Tuning a nanobody against the pilus assembly protein PilZ

The target is PilZ, with this sequence: MVDNDRRVHSRTALSAKVKVVHEQFGEFVFSTRDISDGGVFIVLNDEPFAPQLGDKVTVQVQGLPVPAPTLDMVVVRQTNDGFGLQFDQNDE

The starting binder is a nanobody of 115 residues: QVQLVESGGALVQPGGSLRLSCAASGFYLVLSWVRWYRQAPGKEREWVAGMLWLGGDTSYEDSVKGRFTISRDDARNTVYLQMNSLKPEDTAVYYCNVERRRDYWGQGTQVTVSS

The predicted pose of the binder on its target:
Amino acid sequence: MVDNDRRVHSRTALSAKVKVVHEQFGEFVFSTRDISDGGVFIVLNDEPFAPQLGDKVTVQVQGLPVPAPTLDMVVVRQTNDGFGLQFDQNDE
Amino acid sequence: QVQLVESGGALVQPGGSLRLSCAASGFYLVLSWVRWYRQAPGKEREWVAGMLWLGGDTSYEDSVKGRFTISRDDARNTVYLQMNSLKPEDTAVYYCNVERRRDYWGQGTQVTVSS
């Protein structure tokens, strides 16, 4: 279905706390900078977290009234400011 | 299997109200924009409303502002579209949409507002 839709919010600034779990580095709580249709950008802090592109992590939004589900994501970008995470493929 | 399923469409009189549901299975909506579209017979599909699940940021097409409200139920992984003050021009098949790595669409639910 092709349209000239009004996807006015393809990338939205939103600061939320997320728990990120990496097999090698362990668990960390980071803040998001923005959320998009394809994923989320995590703000780098001083924690010893240095994943490689393609590494898998799980992500769980913190602070919600009901427990959020754990999400499977992949590191797809690293900048001086943080990491871009993309939803792991879920193509059934 | 990733699925979006719309429900709640019905025949209603002008001025009536209706609540549509979009239930997601096979993935969670918590980090996604969820959007409602509609398509009337012989017309192009048009965007109606959207919500970023986390934080609750919402937006609406001008013709539905003040009449339609999008909301969510975290426990049911479901988005709702509350439609009030319905008009014949709101008659359409309503679709929900989530874009992740690709677009996901439901099969739609028919809303008919007849005078």
């Amino acid at each position: 279905m092709v349209d000239n839709d009004r996807r006015v919010h393809s990338r939205t600034a939103l600061s939320a706390k997320v728990k990120v779990v990496h097999e090698q580095f362990g668990e960390f709580v980071f803040s998001t900078r923005d959320i998009s249709d394809g994923g989320v950008f995590i703000v780098l802090n001083d924690e010893p977290f240095a994943p490689q592109l393609g590494d898998k992590v799980t992500v769980q939004v913190q602070g919600l009234p009901v427990p959020a589900p754990t999400l499977d994501m992949v590191v797809v970008r690293q900048t001086n400011d943080g990491f871009g995470l993309q939803f792991d493929q879920n193509d059934e | 299997q990733v699925q979006l399923v719309e429900s709640g469409g019905a025949l209603v009189q002008p001025g009536g109200s209706l609540r549509l549901s979009c239930a997601a299975s096979g993935f969670y909506l918590v980090l996604s924009w969820v959007r409602w579209y509609r398509q009337a017979p012989g017309k192009e599909r048009e965007w109606v409303a959207g919500m970023l699940w986390l934080g609750g940021d919402t937006s609406y097409e001008d013709s539905v502002k003040g009449r339609f409200t999008i909301s969510r139920d975290d426990a049911r992984n479901t988005v709702y579209l509350q439609m009030n003050s319905l008009k014949p021009e709101d008659t359409a098949v309503y679709y929900c949409n989530v874009e992740r790595r690709r677009d996901y669409w439901g099969q739609g639910t028919q809303v008919t507002v007849s005078s």

Residues are numbered sequentially along each chain, with no antibody numbering scheme. Every structure and binding effect here is predicted by computation, and none is measured in a laboratory.

The site combines a hydrophobic patch, including target L14, I35, V61, P69, L71 and F87, with polar residues such as target T12 and the acidic D37. The binder's CDR1 and CDR2 loops cover much of the patch, while CDR3 reaches target D37, Q86, F87 and Q89. Each mutant is made from the best design so far and compared with it.

What does R35L/S59Q/Y104D do to the strength of the complex? Binder R35 in CDR1 forms a salt bridge with target D37, while S59 in CDR2 and Y104 in CDR3 only graze target V8 and D91, respectively. The complex is predicted to weaken, so the starting design stays. The mutant has no reliable modelled position on the target. Losing the salt bridge is a plausible cause, though the other two substitutions may share the blame.

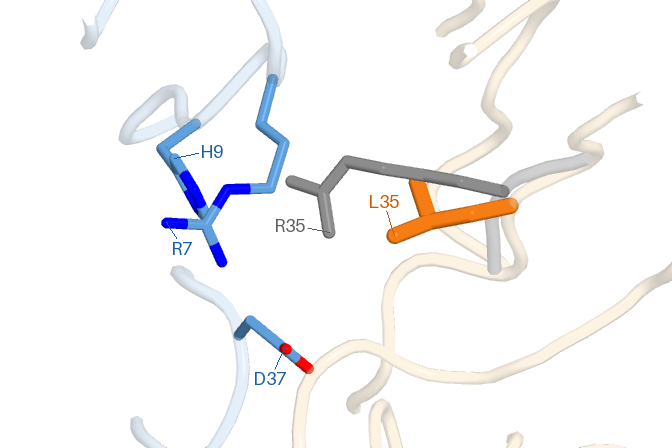
Binder R35L beside target R7, H9 and D37, with the old side chain gray, the new one orange and target residues blue. Each close-up shows one of several predicted models, with close polar atoms joined by dashes; the discussion ignores those that don't recur across predictions.

With V30I/G50T/E99R, would the binder hold the target more firmly? Its V30 in CDR1 rests on target L71, G50 in CDR2 makes no lasting contact, and E99 in CDR3 presses against the similarly charged target D37. Yes, the predicted hold is firmer, and all three substitutions are carried forward.

Binder I30 reaches target V61 and P69 as well as L71, R99 lies against target V8 and D37, and T50 has no stable partner. Nearby, binder L31 gains target I35, and W33 trades its hydrogen bond to target T12 for packing against T12 and S36. Binder L52 loses target T12, and L54 loses target I35. Fuller hydrophobic packing and relief of charge repulsion are both reasonable explanations, but neither is tested alone.

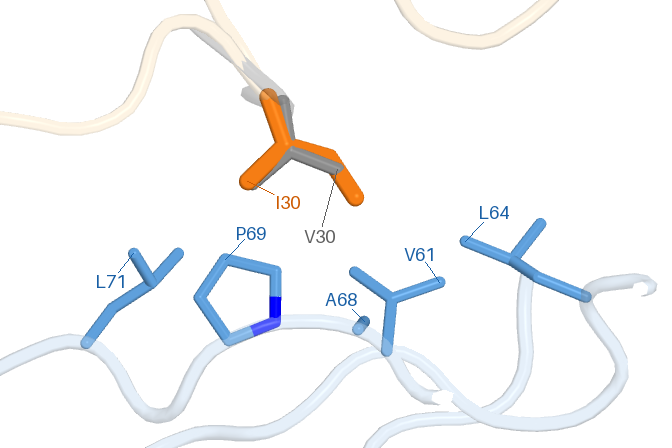
Binder V30I with target V61, L64, A68, P69 and L71.

In your view, does S59N make the binder stick better? Binder S59 has no persistent contact in the best design so far. No, predicted binding stays roughly where it is, and serine is retained. Asparagine finds no partner either, which suggests that this exchange of small polar side chains lies outside the working interface.

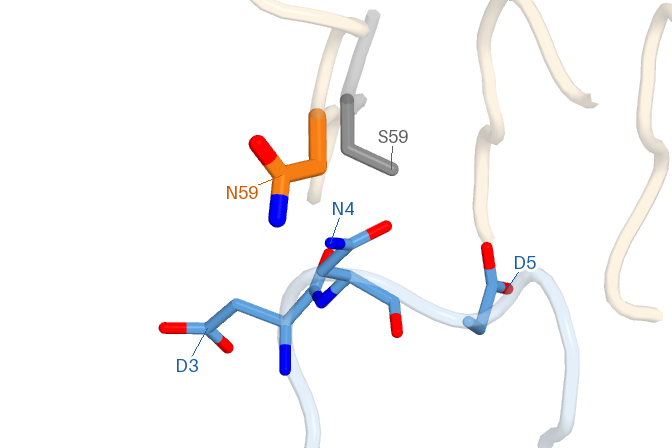
Binder S59N with target D3, N4 and D5.

Would you expect G26P/Y28L/L54F to help the binder engage? In CDR1, G26 has no regular contact and Y28 lies on target P69 and L71, while L54 in CDR2 meets target L14 and V61. No, it is predicted to hinder engagement severely and is dropped. No dependable bound arrangement emerges. Proline restricts the backbone, leucine removes an aromatic ring and phenylalanine adds bulk, so any of them could disturb the fit.

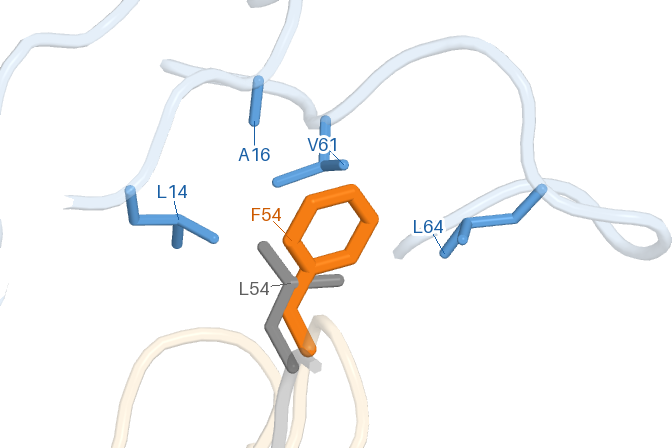
Binder L54F with target L14, A16, V61 and L64.

Were the binder to carry Y28L/I30W/R99F, how would it fare? Its Y28 and I30 share target P69 and L71, I30 also meets target V61, and R99 touches target V8 and D37. It is predicted to fare far worse than the best design so far, and its placement is uncertain. Tryptophan may crowd the patch, and phenylalanine offers no charge to complement target D37. Y28L appears in both this mutant and the previous one, but never alone, so its part is unresolved.

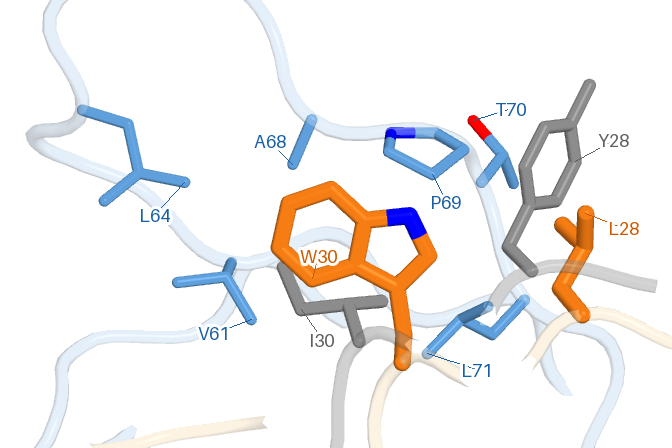
Binder I30W and Y28L with target V61, L64, A68, P69, T70 and L71.

Does R99P do anything to binding at all? It replaces the CDR3 arginine that lies against target V8 and D37. Yes, it greatly weakens predicted binding, leaving no trustworthy model of the contacts. Proline removes both the positive charge and a backbone hydrogen bond donor, so the damage could come from lost attraction or from a distorted base of the loop.

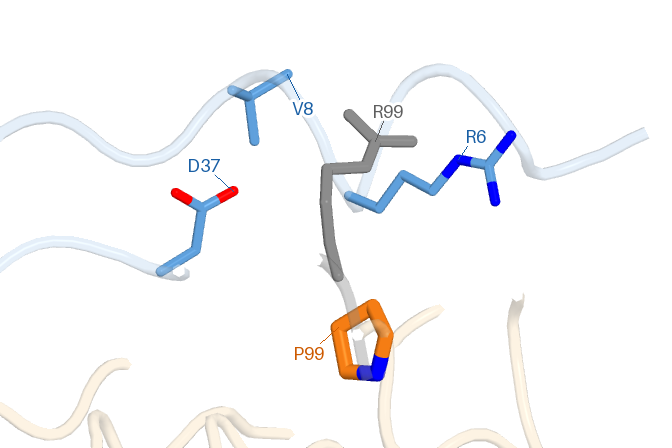
Binder R99P with target R6, V8 and D37.

What does Y28M do to the strength of the complex? The binder's tyrosine sits against target P69 and L71. The computed complex is much weaker, with no settled binding geometry. Methionine is hydrophobic but flexible, and aromatic rings often stack well on proline, so this position probably needs tyrosine's flat shape as well as its nonpolar surface.

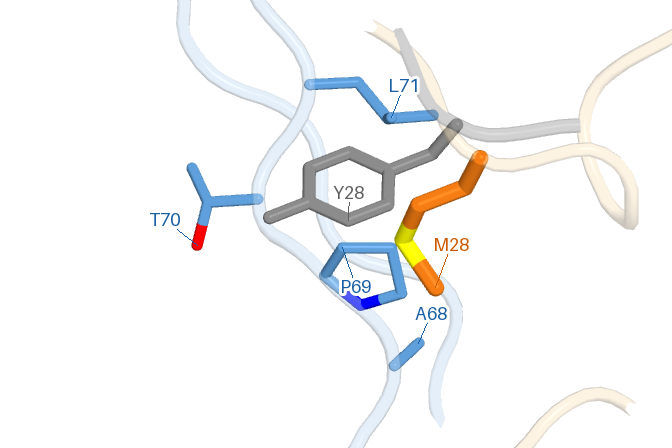
Binder Y28M, overlaid on the earlier design's pose, with target A68, P69, T70 and L71.

Given R100H, would the binder grip more firmly? Its R100, in CDR3, leans against target F87. No, the predicted grip is far looser, and the histidine's contacts cannot be assigned reliably. Arginine can lay its long chain and charged tip along an aromatic ring, something the shorter, mostly neutral histidine may fail to reproduce.

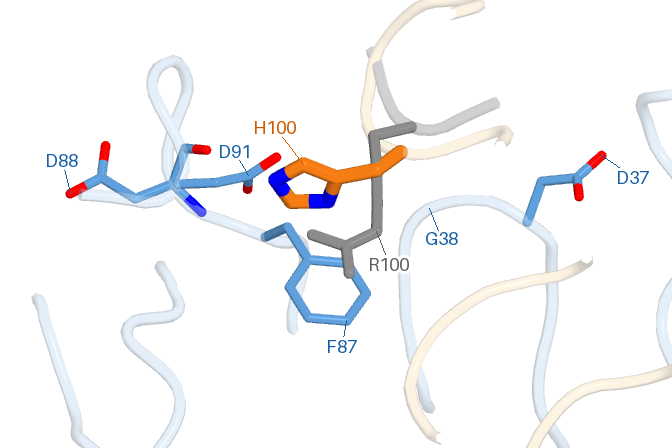
Binder R100H, overlaid on the earlier design's pose, with target D37, G38, F87, D88 and D91.

Would you say R100Y makes the binder stick better? This puts a larger ring in place of the same arginine beside target F87. No, predicted binding is much worse, again without a convincing bound structure. An aromatic partner for phenylalanine sounds reasonable, but it apparently does not replace what arginine supplies.

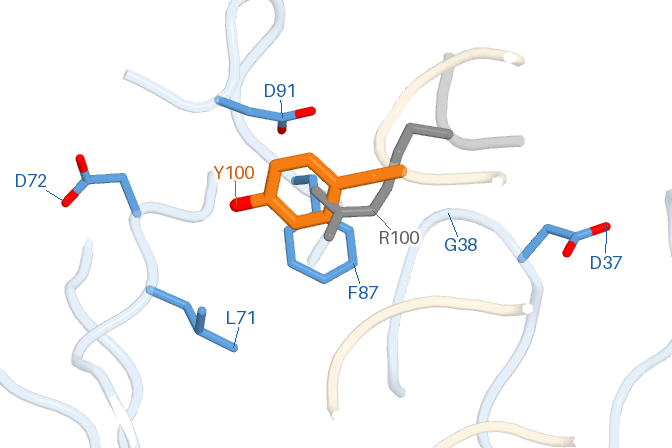
Binder R100Y, overlaid on the earlier design's pose, with target D37, G38, L71, D72, F87 and D91.

Should L52G help the binder engage the target? Binder L52 in CDR2 now nestles against target I35. No, it is expected to hinder engagement greatly, and the mutant cannot be placed with confidence. Glycine removes the hydrophobic side chain and frees the backbone, which may both uncover target I35 and loosen CDR2.

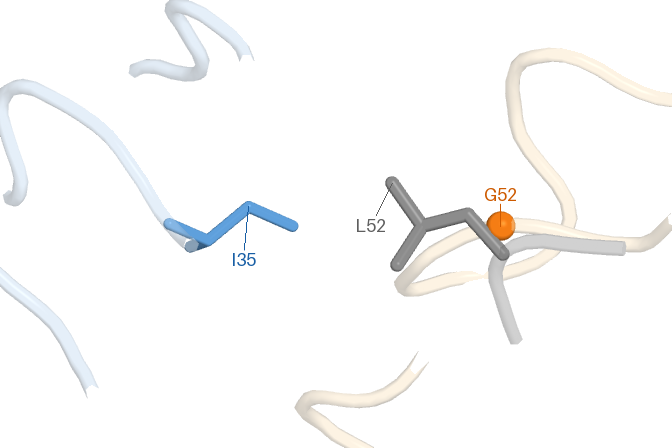
Binder L52G with target I35.

How would a binder carrying R100E fare against the best design so far? The substitution reverses the charge of the residue touching target F87. It is predicted to do far worse, and no clear binding mode is found. Repulsion from nearby target D37 and D91 could contribute, but histidine and tyrosine also do poorly, so the loss of arginine itself is the simpler inference.

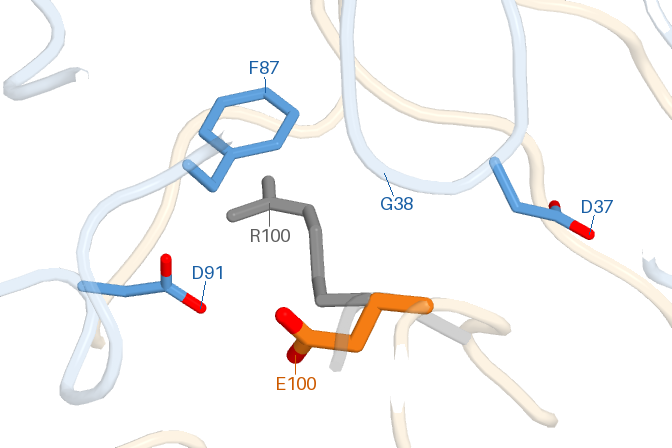
Binder R100E, overlaid on the earlier design's pose, with target D37, G38, F87 and D91.

Does G55N affect binding at all? Binder G55 sits in CDR2 with no sustained target contact. Yes, it strengthens predicted binding and is carried forward. The new N55 settles against target L14, which binder L54 also touches. Adding a side chain probably extends the covered surface at the rim of the patch, where a polar amide can remain partly in water.

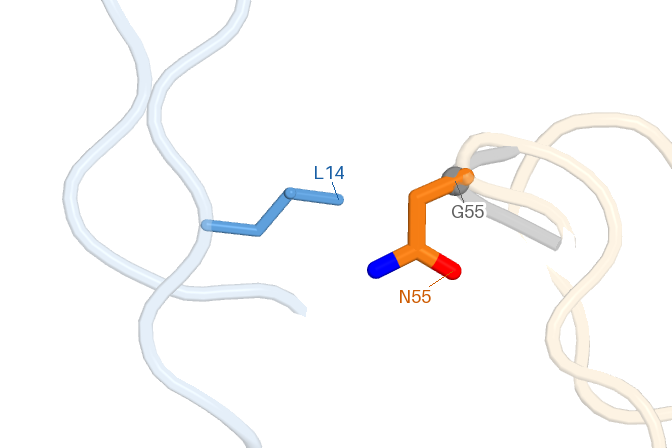
Binder G55N with target L14.

With N55 in place, what does R100Y do to the complex? Binder R100 still rests on target F87. The predicted complex weakens, though less drastically than before, and arginine stays.

This time the contacts can be read. Binder Y100 touches target G38, F87 and Q89 and hydrogen bonds to the F87 backbone, while binder L31 gains a backbone hydrogen bond with target G38 and a contact with target M73. However, binder L52 leaves target I35, and R101 loses a hydrogen bond to target Q86. The new contacts seem not to repay those losses and the missing arginine.

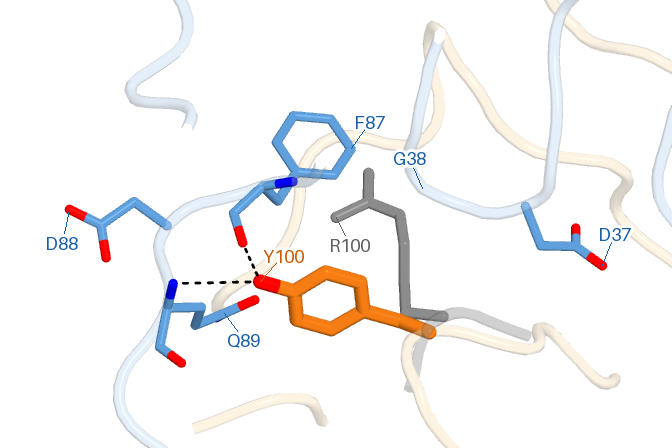
Binder R100Y with target D37, G38, F87, D88 and Q89.

If it had L54R, would the binder hold on more firmly? Its L54 lies against target L14. No, the modelled hold is far weaker, with no credible docked arrangement. A long, charged side chain is probably a poor replacement in a contact between two leucines, since burying a charge means stripping away its water.

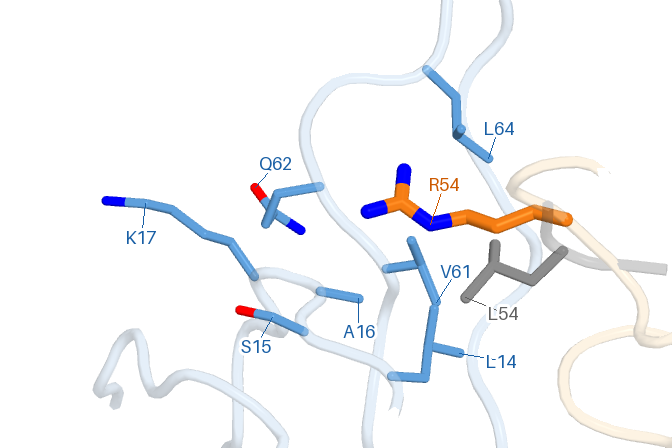
Binder L54R with target L14, S15, A16, K17, V61, Q62 and L64.

Do you think L52Y/S59L/R102M makes the binder stick better? Binder L52 contacts target I35, whereas S59 and the CDR3 residue R102 have no consistent partners. No, it makes predicted binding much worse and leaves the interface undefined. Tyrosine may be too bulky at position 52, which would fit that position's sensitivity to glycine, but the three effects cannot be separated.

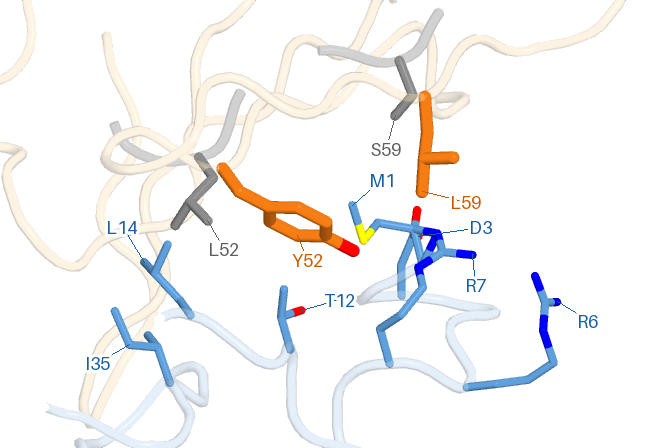
Binder L52Y and S59L with target M1, D3, R6, R7, T12, L14 and I35.

Would you expect S59G to help engagement? The binder's serine still makes no lasting contact. No, predicted engagement seems unaffected, and the substitution is not kept. Binder G59 just brushes target R6, and the backbone of neighboring T58 gains a hydrogen bond to that arginine. As with asparagine, changes at this edge appear to matter little.

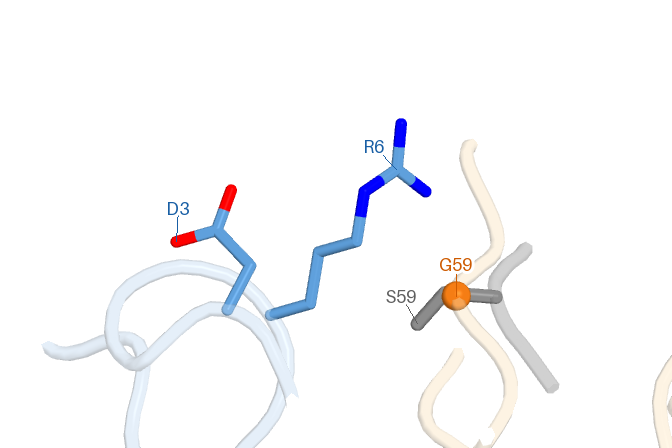
Binder S59G with target D3 and R6.

Were the binder to carry W33F, how would it compare with the best design so far? Its W33, in CDR1, spreads across target R11, T12, I35, S36 and D37. It is predicted to bind better, and F33 is carried forward. Phenylalanine keeps all those contacts except target R11, while binder L31 loses touch with target V40. The smaller ring may sit more comfortably, but the contacts alone do not explain the gain.

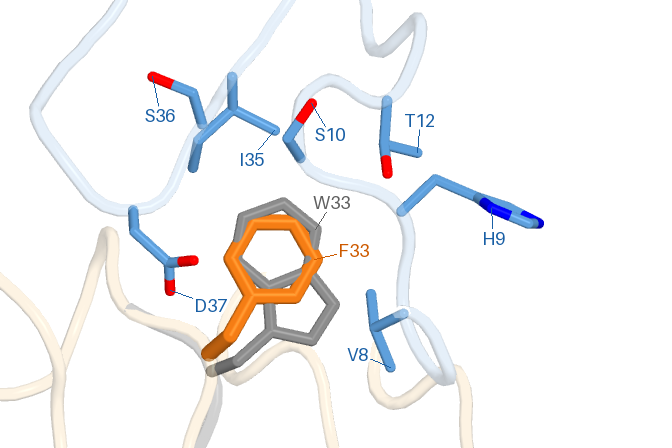
Binder W33F with target V8, H9, S10, T12, I35, S36 and D37.

Does F33T do anything to binding? Binder F33 covers target T12, I35, S36 and D37. Yes, it sharply weakens predicted binding, so phenylalanine stays. Threonine only skims target D37, and binder L31 and L52 both lose target I35, although L31 regains target V40. Position 33 seems to need a ring large enough to span this surface and support the packing around it.

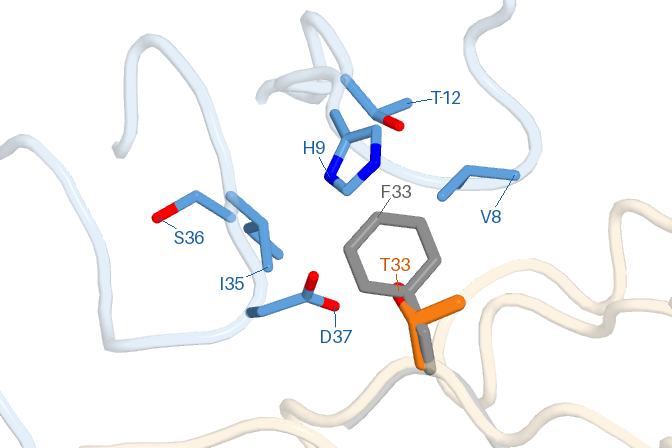
Binder F33T with target V8, H9, T12, I35, S36 and D37.

What does S32N/D57V/T58S do to the strength of the complex? Binder S32 in CDR1 and D57 and T58 in CDR2 all lack stable contacts. Nothing notable is predicted, and the substitutions are not kept. Binder N32 reaches target F87, while V57 and S58 remain unengaged. Binder L31 also gains target V40, and R99 gains target V8, yet these additions bring no evident net benefit.

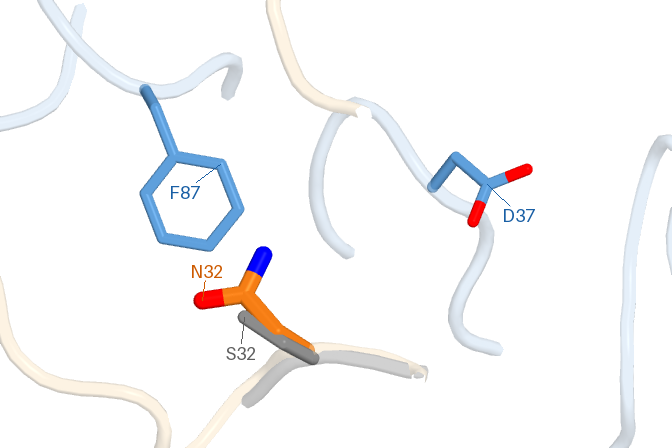
Binder S32N with target D37 and F87.

The best design overall carries V30I/W33F/G50T/G55N/E99R. It is predicted to bind far better than the start, and its interface is modelled with confidence.

Its sequence is: QVQLVESGGALVQPGGSLRLSCAASGFYLILSFVRWYRQAPGKEREWVATMLWLNGDTSYEDSVKGRFTISRDDARNTVYLQMNSLKPEDTAVYYCNVRRRRDYWGQGTQVTVSS

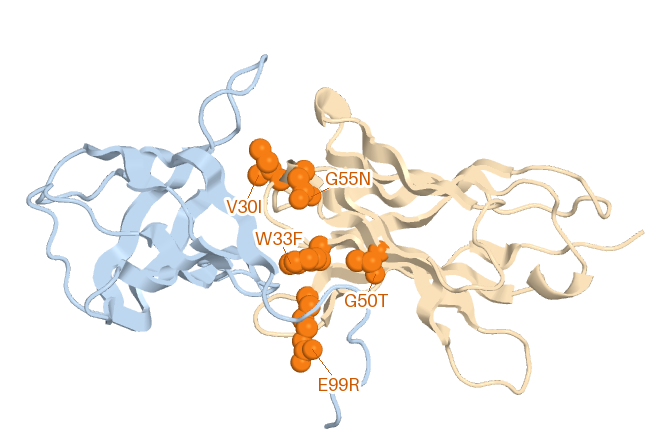
The whole final complex, with the target pale blue, the binder pale orange and the side chains that differ from the start as orange spheres.

Against PilZ, the predictions favor a closely fitted hydrophobic surface. In the binder's CDR1, that means an aromatic Y28 on target P69 and L71, with aliphatic I30 and L31 around target V61 and L71. Binder position 33 covers target T12 and I35 through D37, with phenylalanine preferred to tryptophan and far preferred to threonine. In CDR2, the favored residues are L52 on target T12 and I35, and L54 and N55 on target L14. Binder T50 meets target V8 in the final model, though its benefit, like those of I30 and R99 over the starting residues, is never isolated.

The predictions also favor arginines along the acidic part of the site. Binder R35 forms a salt bridge with target D37 and R99 lies against the same residue, while R100 rests on target F87 and Q89, and R101 pairs with target D88. They argue against replacing R100 with a ring or an acid, putting proline at 99 or arginine at 54, stripping the side chain from 52, and removing the rings at 28 and 33. Small substitutions at binder position 59 change little, and extra contacts do not by themselves mean stronger predicted binding.